Interviewer: The target is a DUF892 family protein from Planctomycetota.

Target sequence: MKADVIHWLNRLLAIHCRSFPQYMRWARPHVPRGRGQEIEALEAIALDQDIMSERISRMVVDADALPRTGEFPMEFTDLHDLDIDYVILTAVRYQEQDVAAIEHLVERLHTAPAARALAEESLGMAKGHLDTLREQAQSIAALKA

Starting binder: DRKRLLAILKRIEVFLEIIEDNISDDHDHDDDDDSFFKYFKIQLAQPMRFIRMIIRILEEKEQ

In silico complex, binder last:
Amino acid sequence: MKADVIHWLNRLLAIHCRSFPQYMRWARPHVPRGRGQEIEALEAIALDQDIMSERISRMVVDADALPRTGEFPMEFTDLHDLDIDYVILTAVRYQEQDVAAIEHLVERLHTAPAARALAEESLGMAKGHLDTLREQAQSIAALKA
Amino acid sequence: DRKRLLAILKRIEVFLEIIEDNISDDHDHDDDDDSFFKYFKIQLAQPMRFIRMIIRILEEKEQ
């Protein structure tokens, strides 16, 4: 496997390991009574990202390389005291960025069919997660209307 | 080589467990200056999970 393909796979890995849902899993924002469904959706997304992270890591290890999980963005330090509505709106924004980043990686992997197929699965998963988060954001907007 | 990598990762896992335990004991401080401390705790907790996953994958391949 070429070194650039391993690099792009490790970028894909970092997207799933260092996502906003992964961060919120540990940051544990205050959740008002009756709003647990929103945080549970973020936790469910993070669990899906764990499964994908393992698949990507196996491909990197199978290529005799070391998986690299990256670092959470330092901007996440600004997000510790958000209310749950802002958490969901912020999650939508970061998920949109992640979808765009995965789309870029799929294009870069055109020479590596197995890695590209895995990135395409990641993209489909991330788009489904974005749809879920957008539905929650729409419900927030409807309640405030 | 995979066997050397596995031994290194197991040593890193032990070291990170010690750090994580020490950080968790200090996490009760709650003000704005602690946001970077919380970030570093979160930054370390995630590698523990992934190092354990990588160790498992490497152990499976030694079969």
């Amino acid at each position: 496997m070429k070194a650039d393909v391993i690099h792009w796979l490790n970028r894909l890995l970092a997207i799933h390991c260092r996502s906003f849902p992964q961060y919120m899993r540990w940051a544990r924002p205050h959740v008002p009574r009756g709003r647990g469904q929103e945080i549970e959706a973020l936790e469910a997304i993070a669990l899906d990202q764990d499964i994908m992270s393992e698949r990507i890591s196996r491909m990197v290890v199978d290529a005799d390389a070391l998986p690299r999980t990256g670092e959470f963005p330092m901007e996440f330090t600004d997000l510790h005291d958000l209310d749950i509505d802002y958490v969901i709106l912020t999650a939508v924004r970061y998920q949109e960025q992640d979808v765009a980043a995965i789309e870029h990686l799929v294009e870069r992997l055109h020479t590596a069919p197995a890695a590209r197929a895995l990135a395409e699965e990641s993209l489909g998963m991330a788009k489904g997660h974005l749809d879920t988060l957008r539905e929650q954001a729409q419900s927030i907007a409807a309640l405030k209307a | 080589d995979r066997k050397r990598l596995l031994a290194i990762l197991k040593r890193i896992e032990v070291f990170l467990e010690i750090i994580e335990d020490n950080i968790s004991d200090d996490h009760d401080h709650d003000d704005d200056d602690d946001s970077f401390f919380k970030y570093f705790k979160i930054q370390l907790a995630q590698p523990m999970r992934f190092i354990r996953m990588i160790i498992r994958i490497l152990e499976e391949k030694e079969q």

Designer: All structures and binding changes here are computed, not measured.

Interviewer: In the binder, Gln46 hydrogen-bonds to the target's Cys17 backbone and touches its Arg18 and Phe72, while Ile54 rests on its Pro67. Any binding benefit from Q46F+I54V?

Designer: No predicted benefit, no harm. Phe46 lies against the target's Cys17, Arg18, Thr69 and Phe72, and Val54 still reaches Pro67. Added packing may offset the lost hydrogen bond.

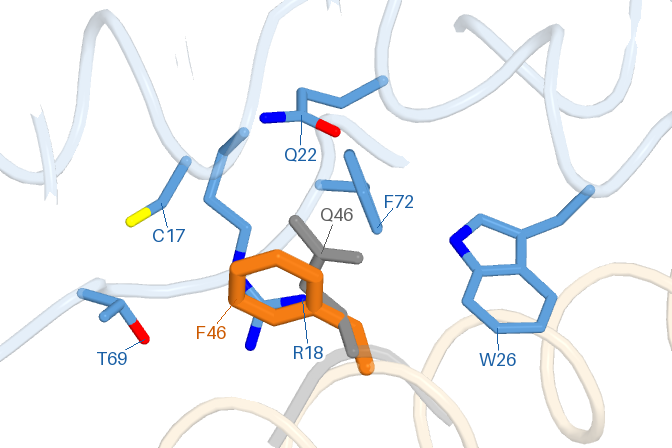
Q46F near the target's Cys17, Arg18 and Phe72, with the old side chain gray, the new one orange and target residues blue. Each close-up shows one of several predicted models, with close polar atoms joined by dashes; only those that persist from model to model count as bonds in the text.

Interviewer: Q46L+K61Y replaces that glutamine and Lys61, which touches the target's Val61 and pairs with its Asp62. Does it strengthen or weaken the complex?

Designer: Neither, by prediction. Leu46 covers the target's Cys17, Arg18 and Phe72, while Tyr61 keeps Val61 and hydrogen-bonds to Asp62. These look like even trades.

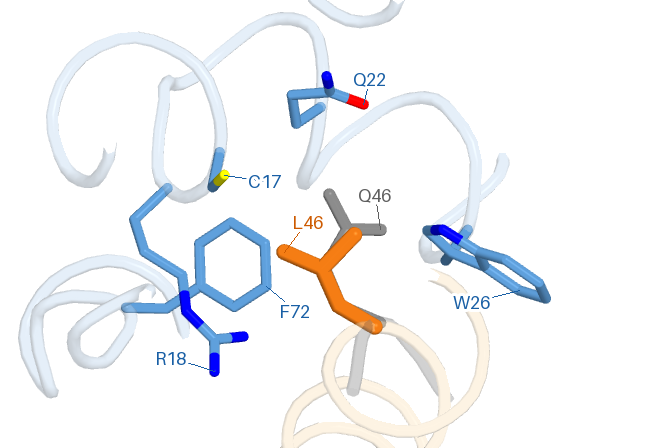
Q46L beside the target's Cys17, Arg18 and Phe72.

Interviewer: F36L+K38R+Q46H changes Gln46 along with Phe36, on the target's Met74, and Lys38, which touches its Ala27 and His80. If built, would it beat the best design so far?

Designer: Probably not; they're predicted to be even. This mutant's placement is uncertain, though, so contacts can't explain the tie.

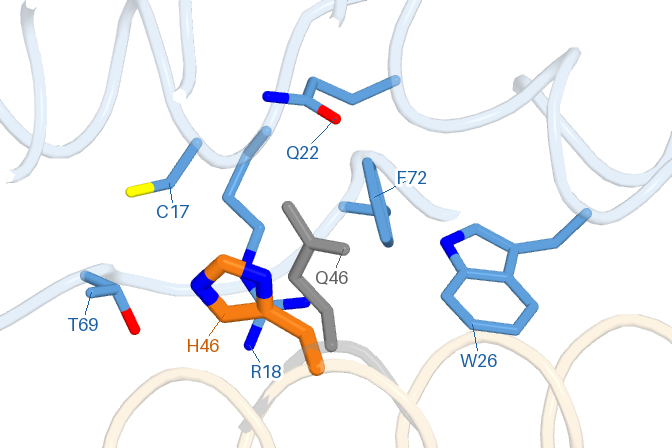
Q46H with the target's Cys17, Gln22 and Phe72.

Interviewer: Ile42 sits among the target's Tyr23, Trp26, Ala27 and Phe72. Arg49 touches its Trp26 and pairs with Asp50, and Leu58 grazes its Val61. Should I expect I42Y+R49E+L58E to boost binding?

Designer: No, expect a decline, with no reliable pose. Tyrosine may crowd the aromatic cluster, or Glu49 may repel the target's Asp50; the causes can't be separated.

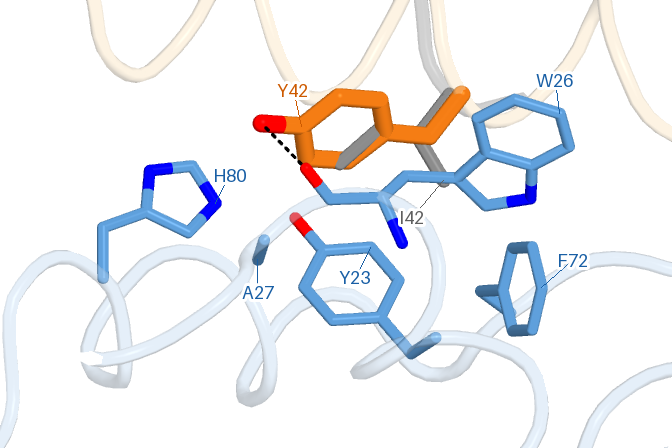
I42Y among the target's Tyr23, Trp26, Ala27 and Phe72.

Interviewer: Asp32, in a binder loop, only brushes the target's Asp81. Is the D32E mutant a stronger binder than the best design so far, or a weaker one?

Designer: Neither; it's modelled as equivalent. Glu32 keeps the charge and makes no lasting contact, so the position seems peripheral.

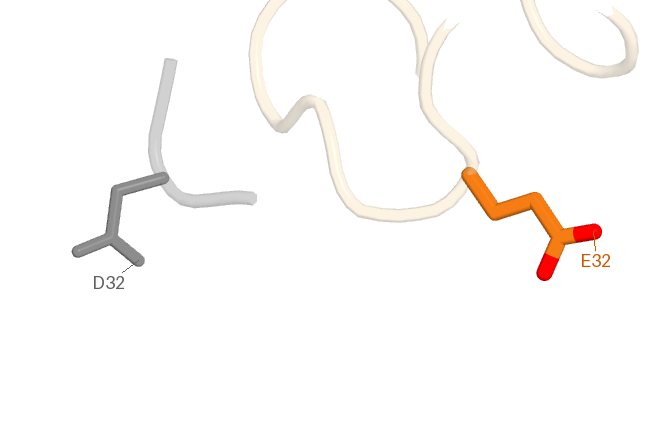
D32E, with the old binder laid onto the new pose and no target residue close enough to draw.

Interviewer: Leu5 lies on the target's Leu66, and Ser35 just reaches its Thr77 and His80. Any benefit from L5F+S35R?

Designer: None predicted, and no harm. Phe5 stays on the target's Leu66, and Arg35 only skims Thr77, Asp78 and His80. Neither larger side chain seems to find much new grip.

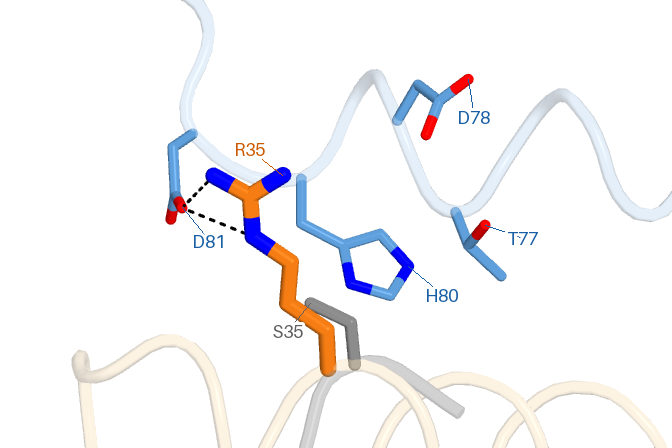
S35R near the target's Thr77, Asp78 and His80.

Interviewer: R2M+F36S+R49K alters Arg2, paired with the target's Asp64, Phe36 on its Met74, and Arg49 at its Trp26 and Asp50. Does that strengthen or weaken the complex?

Designer: It's predicted to do neither. Met2 touches the target's Asp64 without a salt bridge, Ser36 lets go of Met74, and Lys49 still pairs with Asp50. Keeping that positive charge may matter more than the lost contacts.

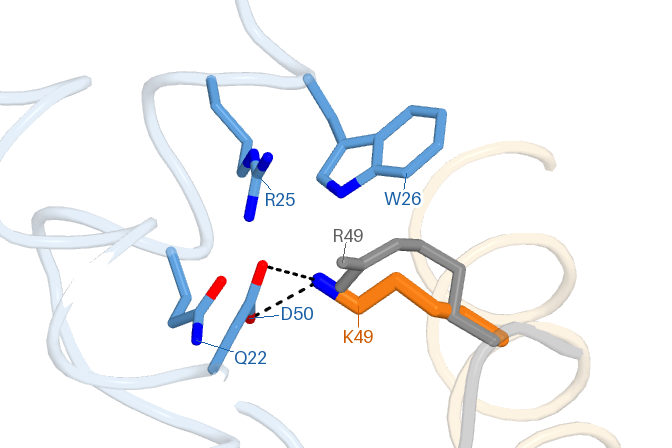
R49K beside the target's Arg25, Trp26 and Asp50.

Interviewer: Phe50 contacts the target's Cys17, Ser53 and Thr69. Would an F50Y mutant outdo the best design so far?

Designer: Probably not; they come out level in the prediction. Tyr50 gains a hydrogen bond to the target's Cys17 backbone while the binder's Gln46 loses its own, so one bond may simply replace another.

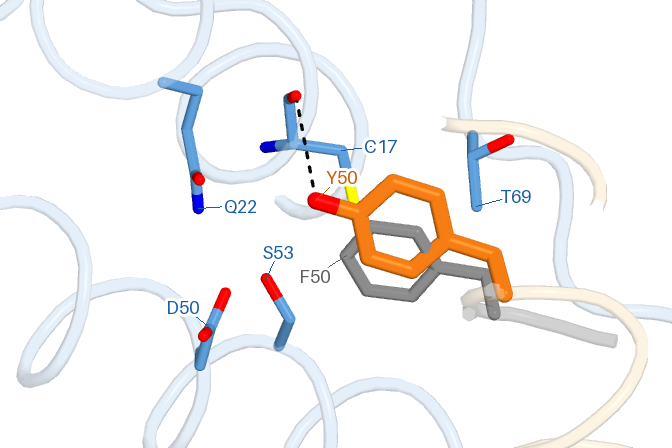
F50Y near the target's Cys17, Ser53 and Thr69.

Interviewer: Ala45 touches the target's Trp26, and Ile54 its Pro67. Should I expect a boost from A45K+I54A?

Designer: Yes, a boost is predicted, and this becomes the best design so far. Both positions keep their partners. The binder's Leu9 now meets the target's Leu66, and its Gln43 and Gln46 add hydrogen bonds to the target's Arg18 and Gln22. Lysine's long chain may cover the tryptophan better, or alanine may let the helix settle; neither is tested alone.

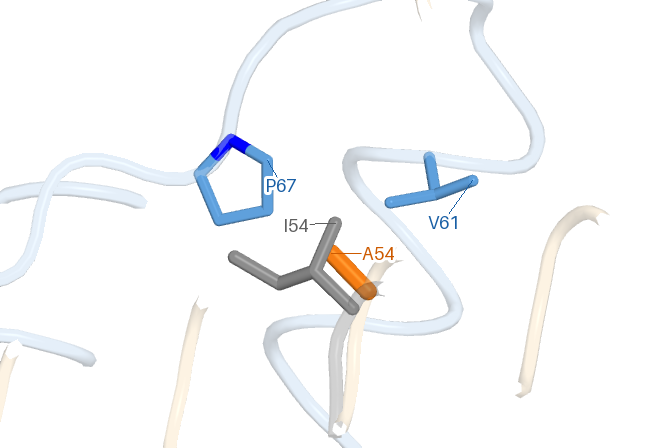
I54A beside the target's Val61 and Pro67.

Interviewer: K45L+I57V replaces the new lysine on the target's Trp26, and Ile57, which lies against its Arg58 and Val61. Stronger binder or weaker?

Designer: A weaker one, as predicted, and it has no dependable pose. Valine may be too short, or leucine a poorer partner for the tryptophan, but that is conjecture.

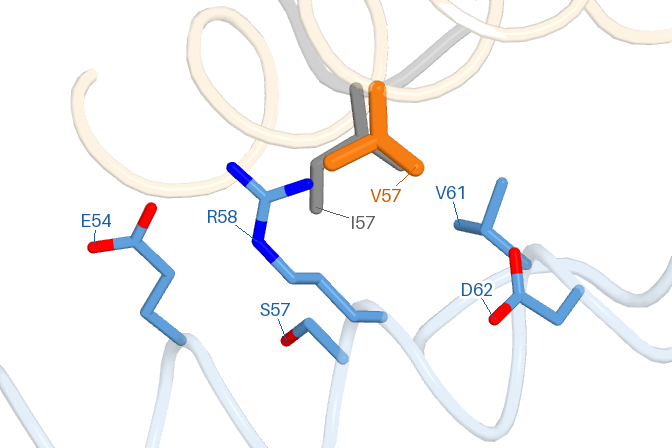
I57V near the target's Ser57, Arg58 and Val61.

Interviewer: Leu5 now touches the target's Ala65 and Leu66, Phe50 its Cys17, Ser53 and Thr69, and Met53 its Glu54. Any benefit from L5W+F50I+M53R?

Designer: Yes, a predicted benefit, so all three are carried forward. Trp5 hydrogen-bonds to the target's Asp64 backbone, and Ile50 adds its Ser57 and Pro67. Arg53 sits near the target's like-charged Arg58, but the binder's Arg49 gains bonds to the target's Ser53 and Glu54. Replacing the ring at 50 may allow a closer fit, though no single mutation can take the credit.

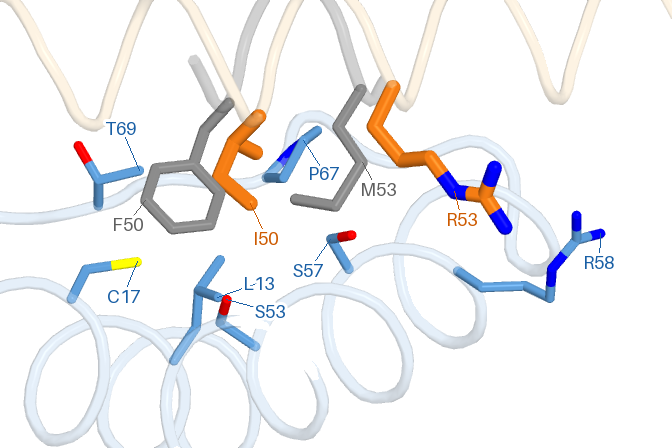
F50I and M53R with the target's Cys17, Ser57, Arg58 and Pro67.

Interviewer: I42A+R49H+R53M changes Ile42 in the target's aromatic cluster, Arg49 at its Asp50, Ser53 and Glu54, and Arg53 near its Arg58. Does the complex strengthen or weaken?

Designer: It weakens sharply in the prediction, leaving no trustworthy pose. Alanine probably underfills the cluster, and histidine, shorter and mostly neutral, is a poor substitute in salt bridges.

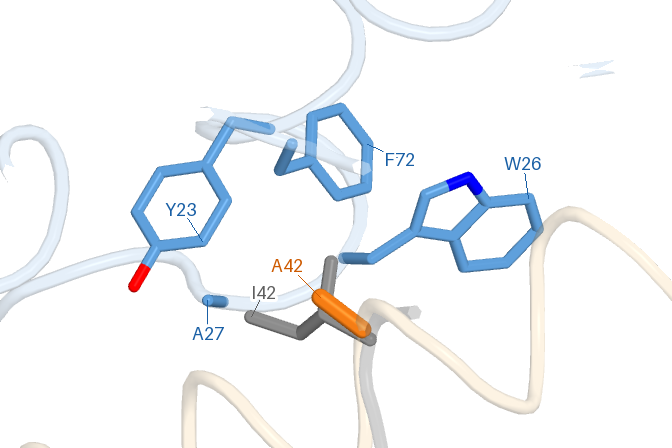
I42A among the target's Tyr23, Trp26, Ala27 and Phe72.

Interviewer: Leu9 now makes only glancing contact with the target's Leu66. If built, would L9F beat the best design so far?

Designer: Most likely, yes, by a wide predicted margin, and it is kept. Phe9 nestles against the target's Val61, Leu66 and Pro67. The binder's Trp5 also gains the target's Ala65, and its Arg53 pairs with the target's Glu54. This lone mutation earns the credit, probably because the ring fills a hydrophobic patch that leucine hardly reached.

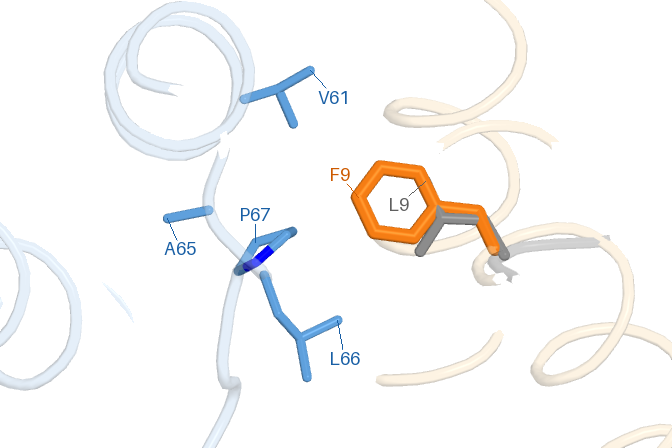
L9F beside the target's Val61, Leu66 and Pro67.

Interviewer: Ile23 and Arg52 have no regular partners, while Arg49 bonds to the target's Asp50, Ser53 and Glu54. Should I expect I23V+R49H+R52Q to help binding?

Designer: No, expect a steep decline. None of the new residues holds on to the target, and the binder's Phe9 slips off the target's Val61 and Pro67. Losing Arg49's network is the likeliest cause, though the other mutations could affect the binder's fold.

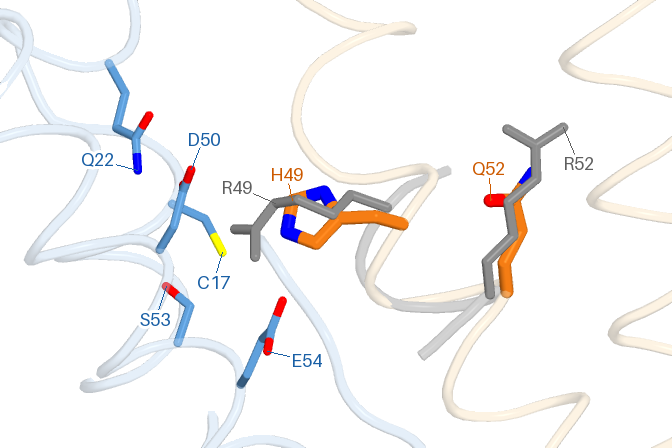
R49H and R52Q with the target's Asp50, Ser53 and Glu54.

Interviewer: Lys38 hydrogen-bonds to the target's Ala27 backbone and touches its His80. Tyr39 bonds to its Phe72 backbone, amid Tyr23, Phe72, Met74 and Thr77. Is K38I+Y39L stronger or weaker?

Designer: It's modelled as weaker. Ile38 merely brushes the target's His80, and Leu39 loses Phe72 while keeping the other three. Neither side chain can hydrogen-bond, which plausibly explains the drop.

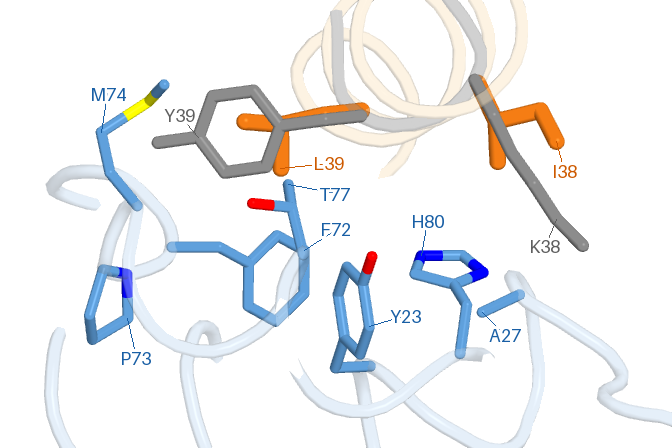
Y39L and K38I with the target's Tyr23, Ala27, Phe72 and His80.

Interviewer: K38I+Q46S+R49H replaces Lys38 at the target's Ala27, Gln46 at its Cys17, Gln22 and Trp26, and Arg49 at its acidic pair. Any benefit?

Designer: None. It's a large predicted liability, with no settled pose. Three long polar side chains go at once, and their shorter replacements probably can't make the same bonds.

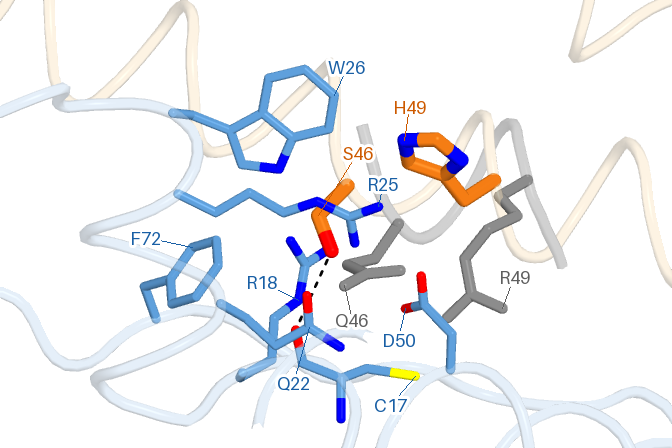
Q46S and R49H with the target's Cys17, Gln22, Trp26 and Asp50.

Interviewer: Ser35 now hydrogen-bonds to the target's His80, and Arg49 still bridges its Asp50 and Glu54. Does S35P+R49H strengthen or weaken the complex?

Designer: It's predicted to weaken it greatly, and the placement is unclear. Proline gives up the hydroxyl and may disturb the helix. Still, every mutant carrying R49H falls far behind, which implicates it even though it never appears alone.

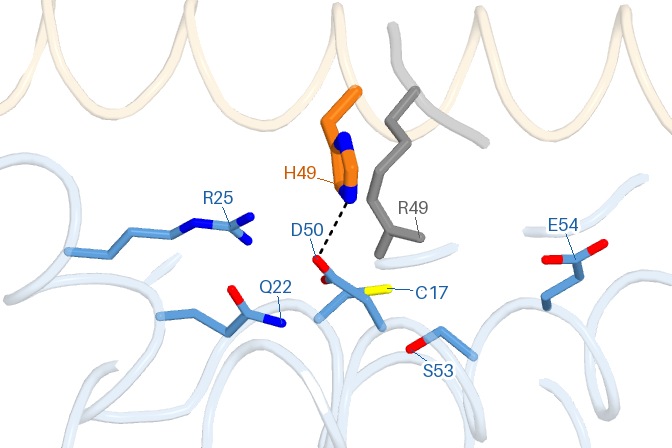
R49H near the target's Asp50, Ser53 and Glu54.

Interviewer: Which design is best overall?

Designer: The one carrying L5W+L9F+A45K+F50I+M53R+I54A, predicted to bind far better than the start, with a confidently modelled interface.

Final binder: DRKRWLAIFKRIEVFLEIIEDNISDDHDHDDDDDSFFKYFKIQLKQPMRIIRRAIRILEEKEQ

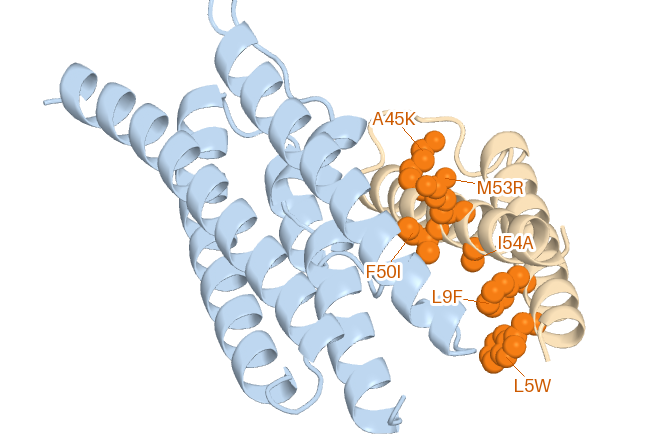
The final complex, with the target pale blue, the binder pale orange and side chains that differ from the start as orange spheres.

Interviewer: What does this target want from a binder?

Designer: The predictions favor aromatic bulk on the binder's first helix, most clearly Phe9 against the target's Val61, Leu66 and Pro67, with Trp5 alongside. On the second helix, they favor a medium hydrophobe, Ile42, in the target's aromatic cluster, flanked by backbone hydrogen bonds from Lys38 and Tyr39. A long positive side chain at 49 suits the target's Asp50 and Glu54.

The binder's Lys45, Ile50, Arg53 and Ala54 belong to improved combinations, though their separate contributions are unknown. Its position 46 tolerated phenylalanine or leucine in the starting design, and 2, 32 and 36 seem permissive. The predictions argue against histidine or glutamate at 49, resizing Ile42, making 38 and 39 aliphatic, proline at 35, and K45L+I57V, although all of that evidence comes from combined mutations.